The target was an HMA domain-containing protein from Hyphomicrobiales.

Target sequence: MTTDKIEVTIRIDKKEARSLGEVVGDLKLKGLEQVQSHERFMIVNGTVNPDALDALRAVKGVASVRKDVAYKPQAN

Starting nanobody, numbered sequentially along its chain: EVQLVESGGGLVQPGGSLRLSCAASGSTSGINVMAWYRQAPGKGRELVAGIDNDGLTLYADSVKGRFTISRDNAKNTLYLQMNSLRPEDTAVYYCAFYLLSSARGVILRYWGQGTLVTVSS

Folding the sequences together gives this model.
């Protein structure tokens, strides 16, 4: 059984009236862990159970939530 | 559709220097932020340094004054100059590029392969 968490990149709406800290607080309540906030860039990173992705996307101020793209070796 | 390949890792003595490179290929329009992360054995990946499109840099406290991030926009290449290396800097170093898709409003973080830096006498 794989319930491994995934790494995600979250874009925060630049027009969001709440502080980044408040939005991050809501994200943590929805299951985001190992949170790294980049306030200048309005980007939040962290890990989450894939089953919670829709919950993260519903947080007010979240513009997108996407799984990181891992390295993929190119075939010749 | 972006591929990142790091190079420049290796074995170096404490106090030494290394310069890491990260070359990007593929569809590189929309690059927003470029960053170096590292992961030491038994630890999570941590941000080392970042640089944005305006050239603004940021550094982890543990590397300030010793590491310098830079980029060459013409070559889509990210660099990390590492001076005064310590055993604690031993880690796999990853570059990461954040691409913003304006058409979809999403941001994706692409990871490189990683390059090993070992600081040991």
């Amino acid at each position: 059984m794989t319930t491994d968490k995934i790494e995600v990149t979250i874009r925060i709406d630049k027009k969001e009236a709440r502080s980044l800290g408040e939005v991050v607080g809501d994200l943590k309540l929805k299951g985001l862990e190992q949170v790294q906030s980049h306030e200048r860039f309005m980007i939040v990173n962290g890990t989450v159970n894939p089953d919670a992705l829709d919950a993260l996307r519903a947080v007010k101020g979240v513009a997108s939530v996407r799984k990181d793209v891992a390295y993929k070796p190119q075939a010749n | 559709e972006v591929q990142l390949v790091e190079s420049g890792g290796g074995l170096v003595q404490p106090g030494g220097s290394l310069r890491l490179s990260c070359a990007a290929s593929g569809s590189t329009s929309g690059i927003n932020v470029m960053a170096w992360y590292r992961q030491a054995p038994g630890k999570g990946r941590e941000l080392v340094a970042g640089i944005d499109n305006d050239g603004l840099t940021l550094y982890a406290d543990s590397v300030k004054g010793r590491f310098t991030i830079s980029r060459d926009n013409a070559k889509n290449t990210l660099y990390l100059q590492m001076n005064s290396l310590r055993p604690e800097d031993t880690a796999v170093y990853y570059c990461a590029f954040y691409l913003l898709s304006s058409a979809r409003g999403v941001i994706l973080r692409y990871w490189g392969q990683g390059t090993l830096v070992t600081v040991s006498s």

All structures, and all gains, losses and ties in binding, were computed rather than measured.

The first variant changed V to S at position 106 and R to W at position 109, both in the binder's CDR3. V106 had rested against target S64 and R66, while R109 had hydrogen-bonded to target N45, formed a salt bridge with D68 and paired backbones with V69. The predicted grip loosened greatly. No reliable binding pose emerged, but tryptophan could not have replaced arginine's charge, a likely cost.

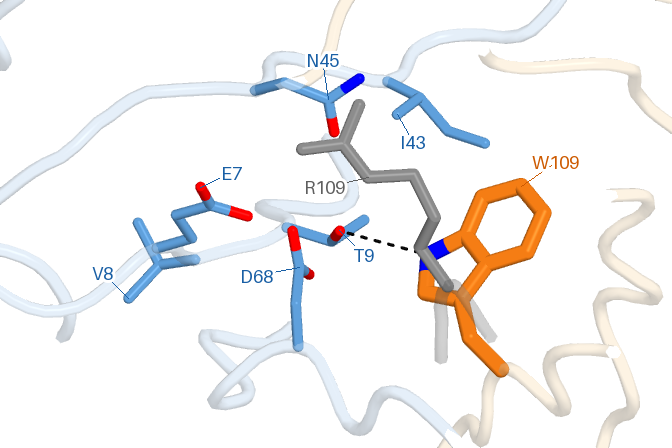
R to W at position 109 is shown near target N45 and D68, with the old side chain gray, the new one orange and target residues blue. Each close-up shows one of several predicted models, with close polar atoms joined by dashes; the text goes by what most predictions agree on, which may be fewer bonds.

The next edits were V to N at position 106 and I to H at position 107, where isoleucine had packed against target R11 and I43. Predicted affinity was far lower than the parent's. The binder could not be placed with confidence, perhaps because two neighboring nonpolar contacts were disturbed together.

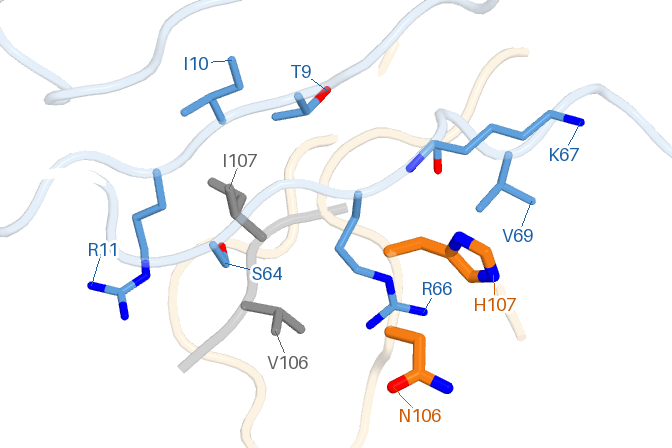
Binder N106 and H107 are overlaid on the parent's pose near target R11, S64 and R66.

D to G at position 52, in CDR2, came with Y to E at position 110, in CDR3. D52 had formed a salt bridge with target R40 and touched F41, and Y110 had leaned on target V69. In modelled binding, this was a step backward. G52 only grazed target F41, E110 found no lasting partner, and binder R109 and W111 each lost a hydrogen bond. New contacts, including backbone hydrogen bonds to target R40 and S64, apparently did not compensate.

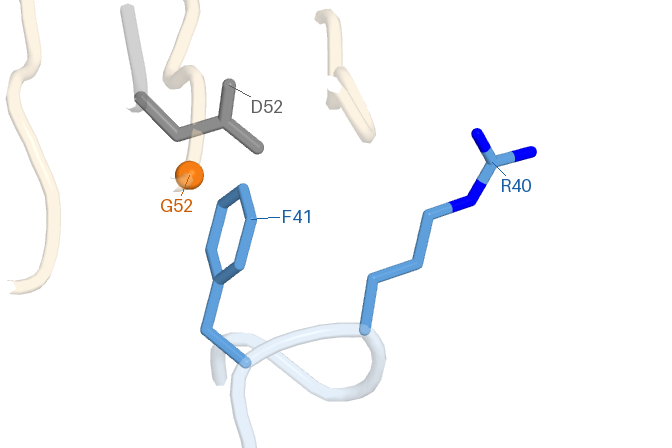
D to G at position 52 is shown with target R40 and F41.

Another variant combined L to I at position 100, a CDR3 site that had just brushed target R11, with R to N at position 109, the partner of target D68. Predicted affinity worsened sharply, leaving no dependable pose. Asparagine is short and neutral, so the missing salt bridge was again a suspect.

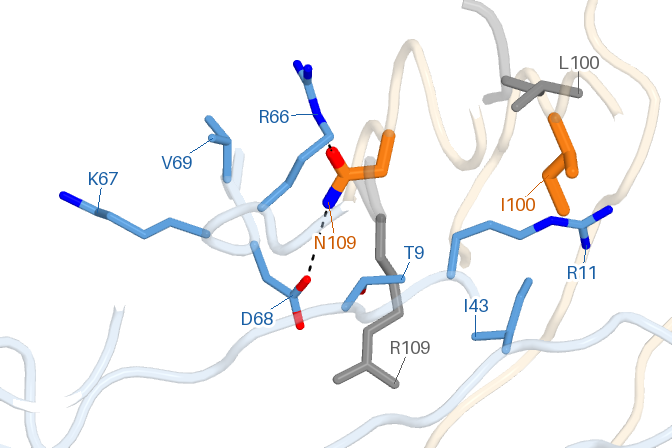
Binder edits to N109 and I100 are shown with target R11, D68 and V69.

V to S at position 106 returned with I to T at position 107, replacing side chains that had met target S64, R66, R11 and I43. The prediction showed no real departure from the parent, which was retained. S106 hydrogen-bonded to target R66, and T107 packed against target T9 and R11, perhaps helped by branching like isoleucine's. Tolerance of serine here pointed toward the edit at position 109 as the first variant's problem.

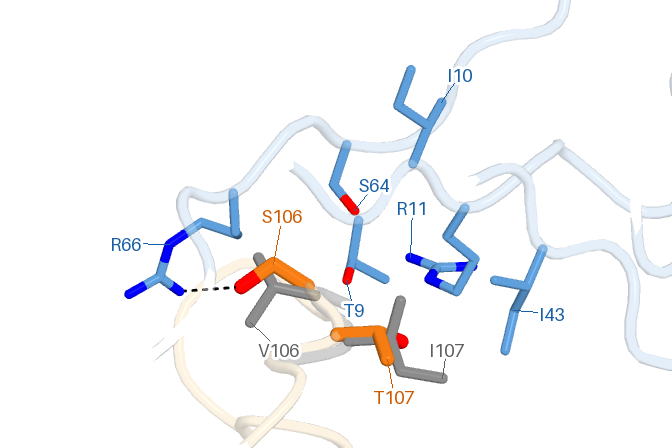
Binder edits to S106 and T107 are shown with target T9, R11 and R66.

The binder was next altered by D to E at position 52, Y to L at position 98 and I to V at position 107. Y98, in CDR3, had lain against target T9 and I43 and hydrogen-bonded to N45; D52 and I107 had met target R40 and R11, respectively. The computed grip became much looser, with no trustworthy pose. The other edits were conservative, making loss of tyrosine's ring and hydroxyl a plausible cause.

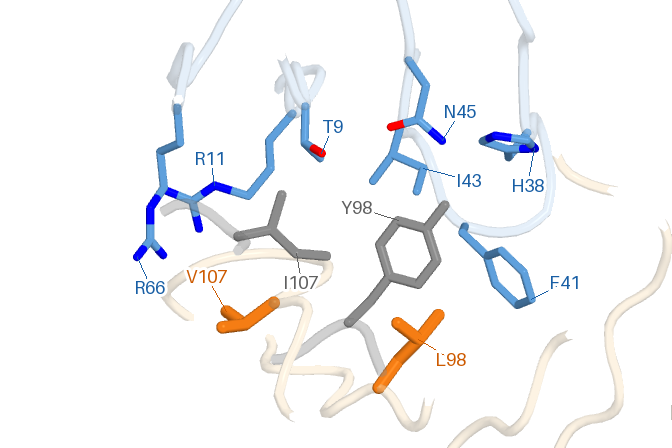
Binder edits to L98 and V107 are shown with target T9, R11, I43 and N45.

Y to P at position 98 was joined by V to L at position 106 and L to R at position 108. Both V106 and L108 had packed against target R66. Expected affinity was far below the parent's, and the pose was uncertain. Proline may have distorted the backbone, or the new arginine may have repelled target R66.

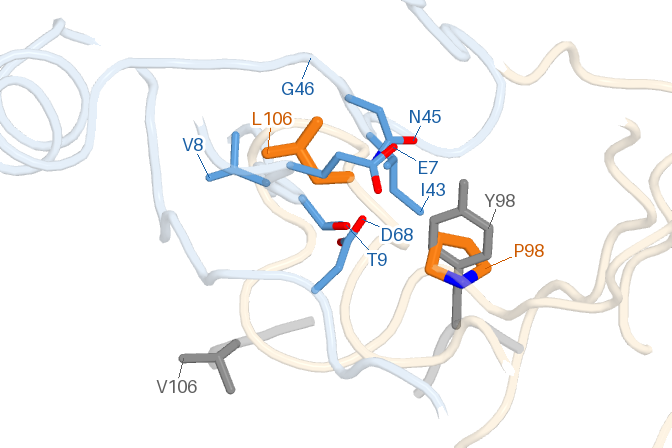
Binder P98 and L106 are overlaid on the parent's pose, with target T9, I43 and N45 drawn.

Then came Y to D at position 98 and L to I at positions 100 and 108, sites that had faced target I43, R11 and R66, respectively. Predicted binding took a large step backward. Contacts could not be assigned, but putting a small charged group where a ring had packed was probably costly.

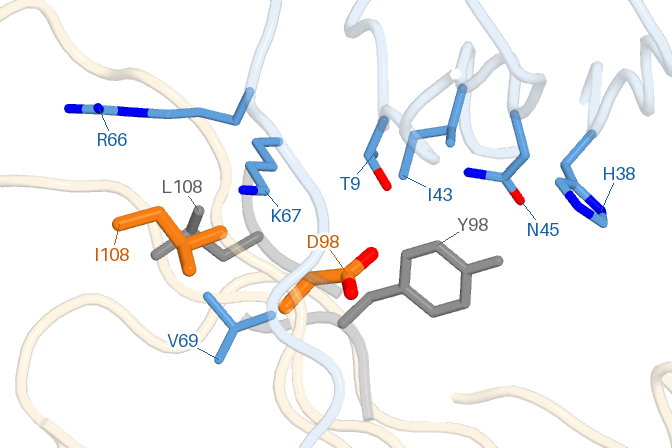
Binder edits to D98 and I108 are shown with target I43, N45 and R66.

L to T at position 56, in CDR2, accompanied L to N at position 100. The first leucine had rested on target R40, and the second had skimmed target R11. Predicted affinity was maintained, and the parent stayed. T56 still touched target R40, while N100 hydrogen-bonded to target R11. That bond may have done little more than replace bonds to water.

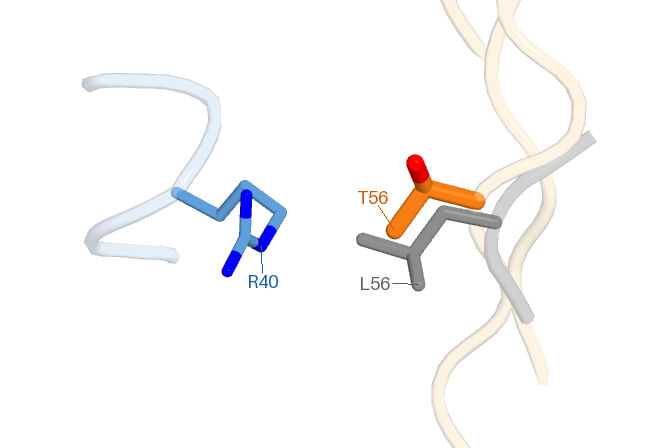
L to T at position 56 is shown with target R40.

The next pair was D to E at position 54, a CDR2 site without a regular target partner, and Y to A at position 110, which had contacted target V69. Computed affinity declined from the parent's, and no convincing pose was found. Both variants lacking Y110 had now lost ground, suggesting that its ring supplied useful packing.

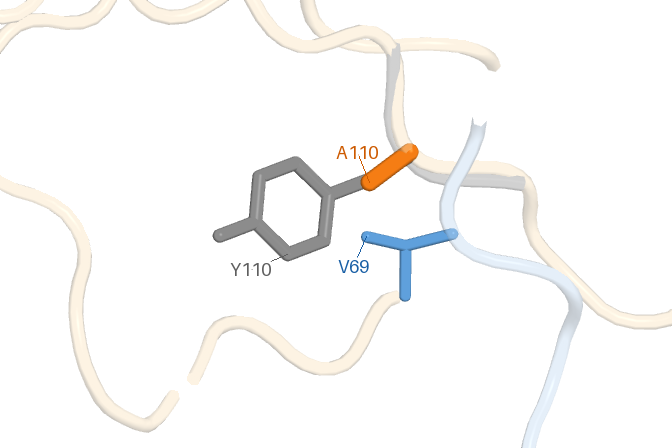
Y to A at position 110 is shown with target V69.

D to Y at position 52 and L to F at position 108 put aromatic rings at sites that had met target R40 and R66. The modelled grip slackened considerably. The pose was unresolved, so crowding and loss of the salt bridge to target R40 remained only possible explanations.

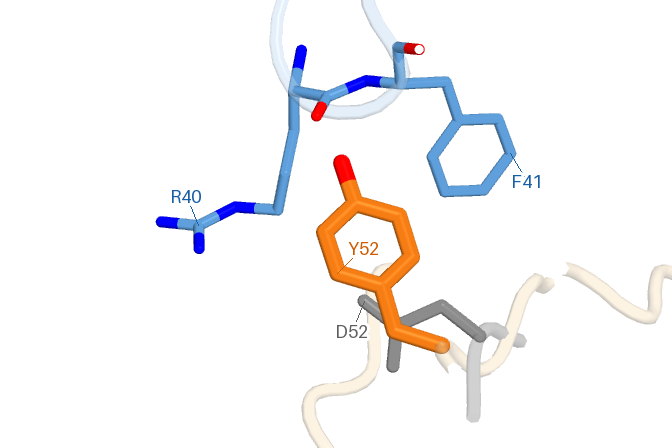
D to Y at position 52 is shown with target R40 and F41.

L to F at position 108, beside target R66, was tried again with Y to N at position 98, beside target T9, I43 and N45. Against the parent, predicted affinity was much lower, without a credible pose. Every replacement of Y98 had fared badly, consistent with a need for its ring, although none was tested alone.

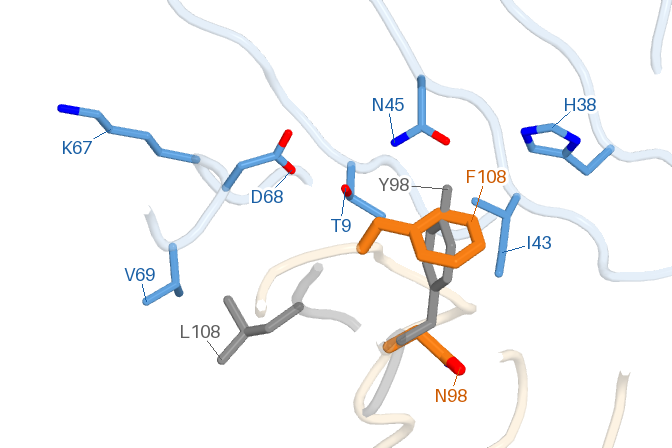
Binder N98 and F108 are overlaid on the parent's pose near target I43, N45 and V69.

G to A at position 105 came with R to F at position 109. The backbone of G105, in CDR3, had hydrogen-bonded to target R11, and R109 had engaged target N45 and D68. This was a major setback in computed binding. No firm pose resulted, as with the other replacements of R109, all of which removed a probably important charge.

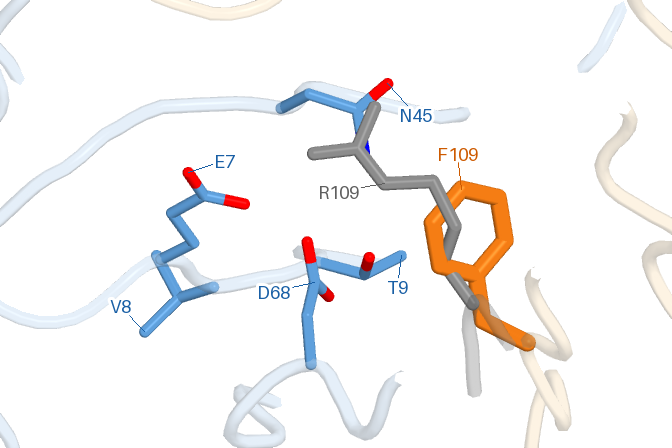
R to F at position 109 is shown with target N45 and D68.

G to D at position 105 and L to A at position 108 changed residues that had touched target R11 and R66. Expected affinity worsened greatly. An acid might have seemed suited to these arginines, and with no reliable pose, the contacts offered no explanation.

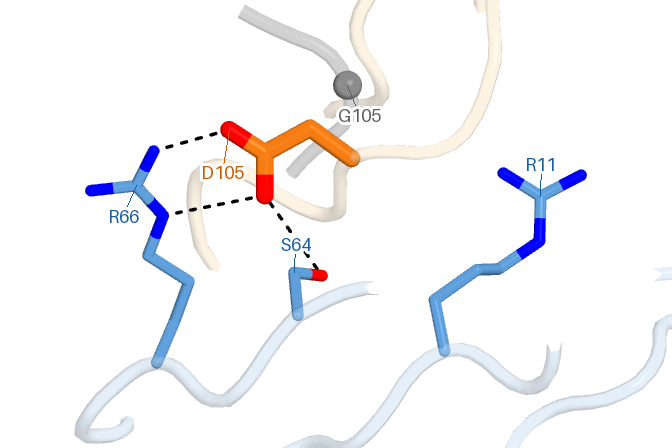
G to D at position 105 is shown with target R11, S64 and R66.

The following variant carried G to E at position 50, L to K at position 56 and L to T at position 108. G50, in CDR2, had made no persistent contact, while the leucines had packed against target R40 and R66. The prediction was a large improvement, and this variant became the parent. E50 hydrogen-bonded to target H38. K56 lay against target R40 despite their like charges, T108 only brushed target R66, K67 and V69, and binder L58 lost contact with target F41. Glutamate's reach to a new partner seemed the likeliest benefit, though no variant isolated it.

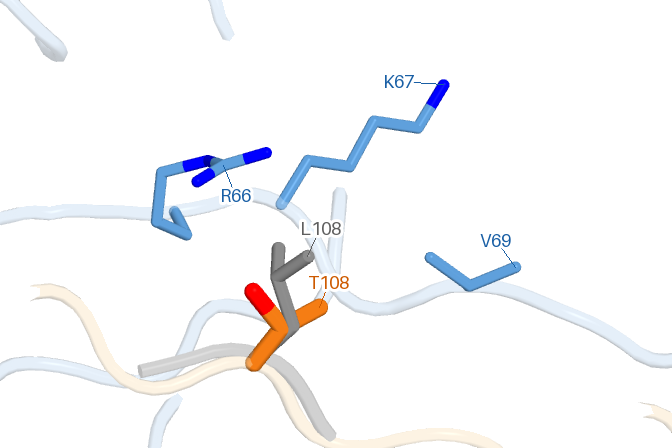
L to T at position 108 is shown with target R66, K67 and V69.

This parent was altered by V to T at position 33, G to R at position 105 and I to K at position 107. V33, in CDR1, had touched target F41, and the other two had contacted target R11. The predicted grip weakened greatly, and the binder's placement became uncertain. Two added positive charges near target R11 may have been repelled.

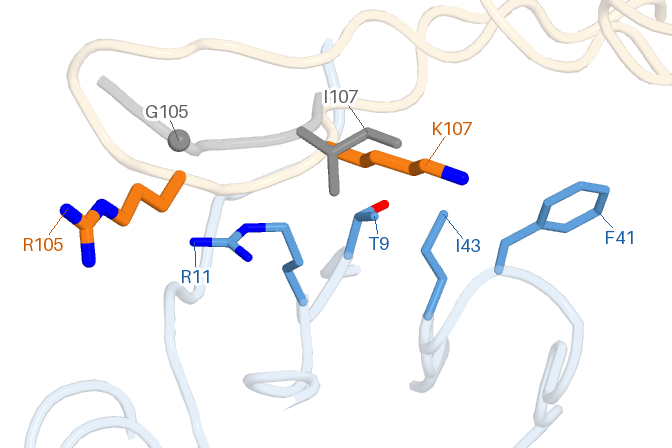
Binder R105 and K107 are overlaid on the parent's pose near target T9, R11 and I43.

G to R at position 105, next to target R11, was then paired with K to D at position 56, which had lain against target R40. Modelled affinity was lower than the parent's. R105 kept the backbone hydrogen bond, so that bond did not require glycine. D56 scarcely reached target R40, however, and binder D52 lost its salt bridge to it. Those losses may have outweighed any relief from removing lysine's charge.

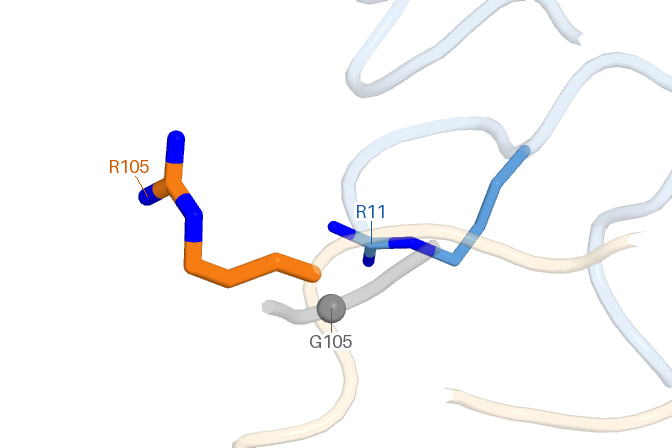
G to R at position 105 is shown with target R11.

L to E at position 58, in CDR2, was combined with V to T at position 106. L58 had no stable contact in this parent, while V106 had rested on target S64 and R66. Predicted binding improved on the parent's, and both edits were kept. E58 formed a salt bridge with target R40, T106 preserved valine's packing, and binder T108 gained a hydrogen bond to target R66. Either new interaction could have contributed.

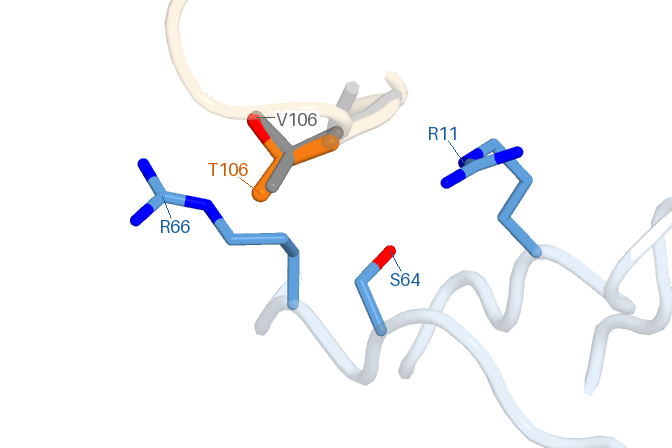
V to T at position 106 is shown with target R11, S64 and R66.

That variant was the best overall, carrying E50, K56, E58, T106 and T108. It was predicted to bind far better than the starting design, with moderate confidence in its modelled interface.

Final sequence: EVQLVESGGGLVQPGGSLRLSCAASGSTSGINVMAWYRQAPGKGRELVAEIDNDGKTEYADSVKGRFTISRDNAKNTLYLQMNSLRPEDTAVYYCAFYLLSSARGTITRYWGQGTLVTVSS

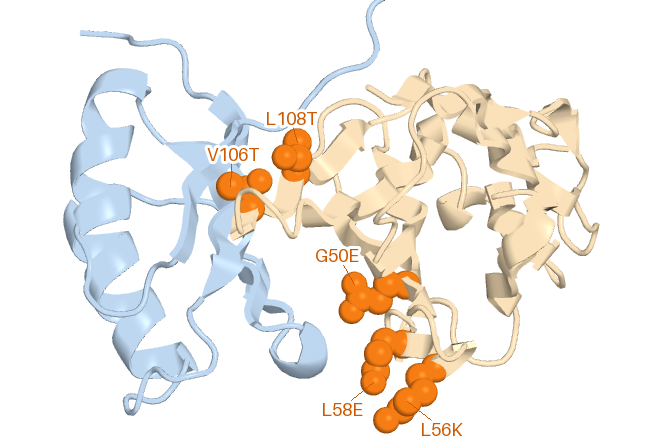
The final complex is shown with the target pale blue, the binder pale orange and side chains that differ from the start as orange spheres.

Taken together, the predictions favored a binder that kept tyrosine at position 98 against target T9, I43 and N45, arginine at 109 against target D68, and tyrosine at 110 against target V69, with its own framework W111 bonding alongside. In CDR2, they favored acids: E50 reaching target H38, and D52 and E58 pairing with target R40, although an acid at 56 brought no evident benefit. Binder positions 106 to 108 accepted small hydroxyl-bearing side chains near target R11 and R66. Because edits always came in groups, these preferences remained inferences. The predictions argued against replacing binder D52, Y98, G105, R109 or Y110, and against aromatic or positively charged side chains at positions 107 and 108.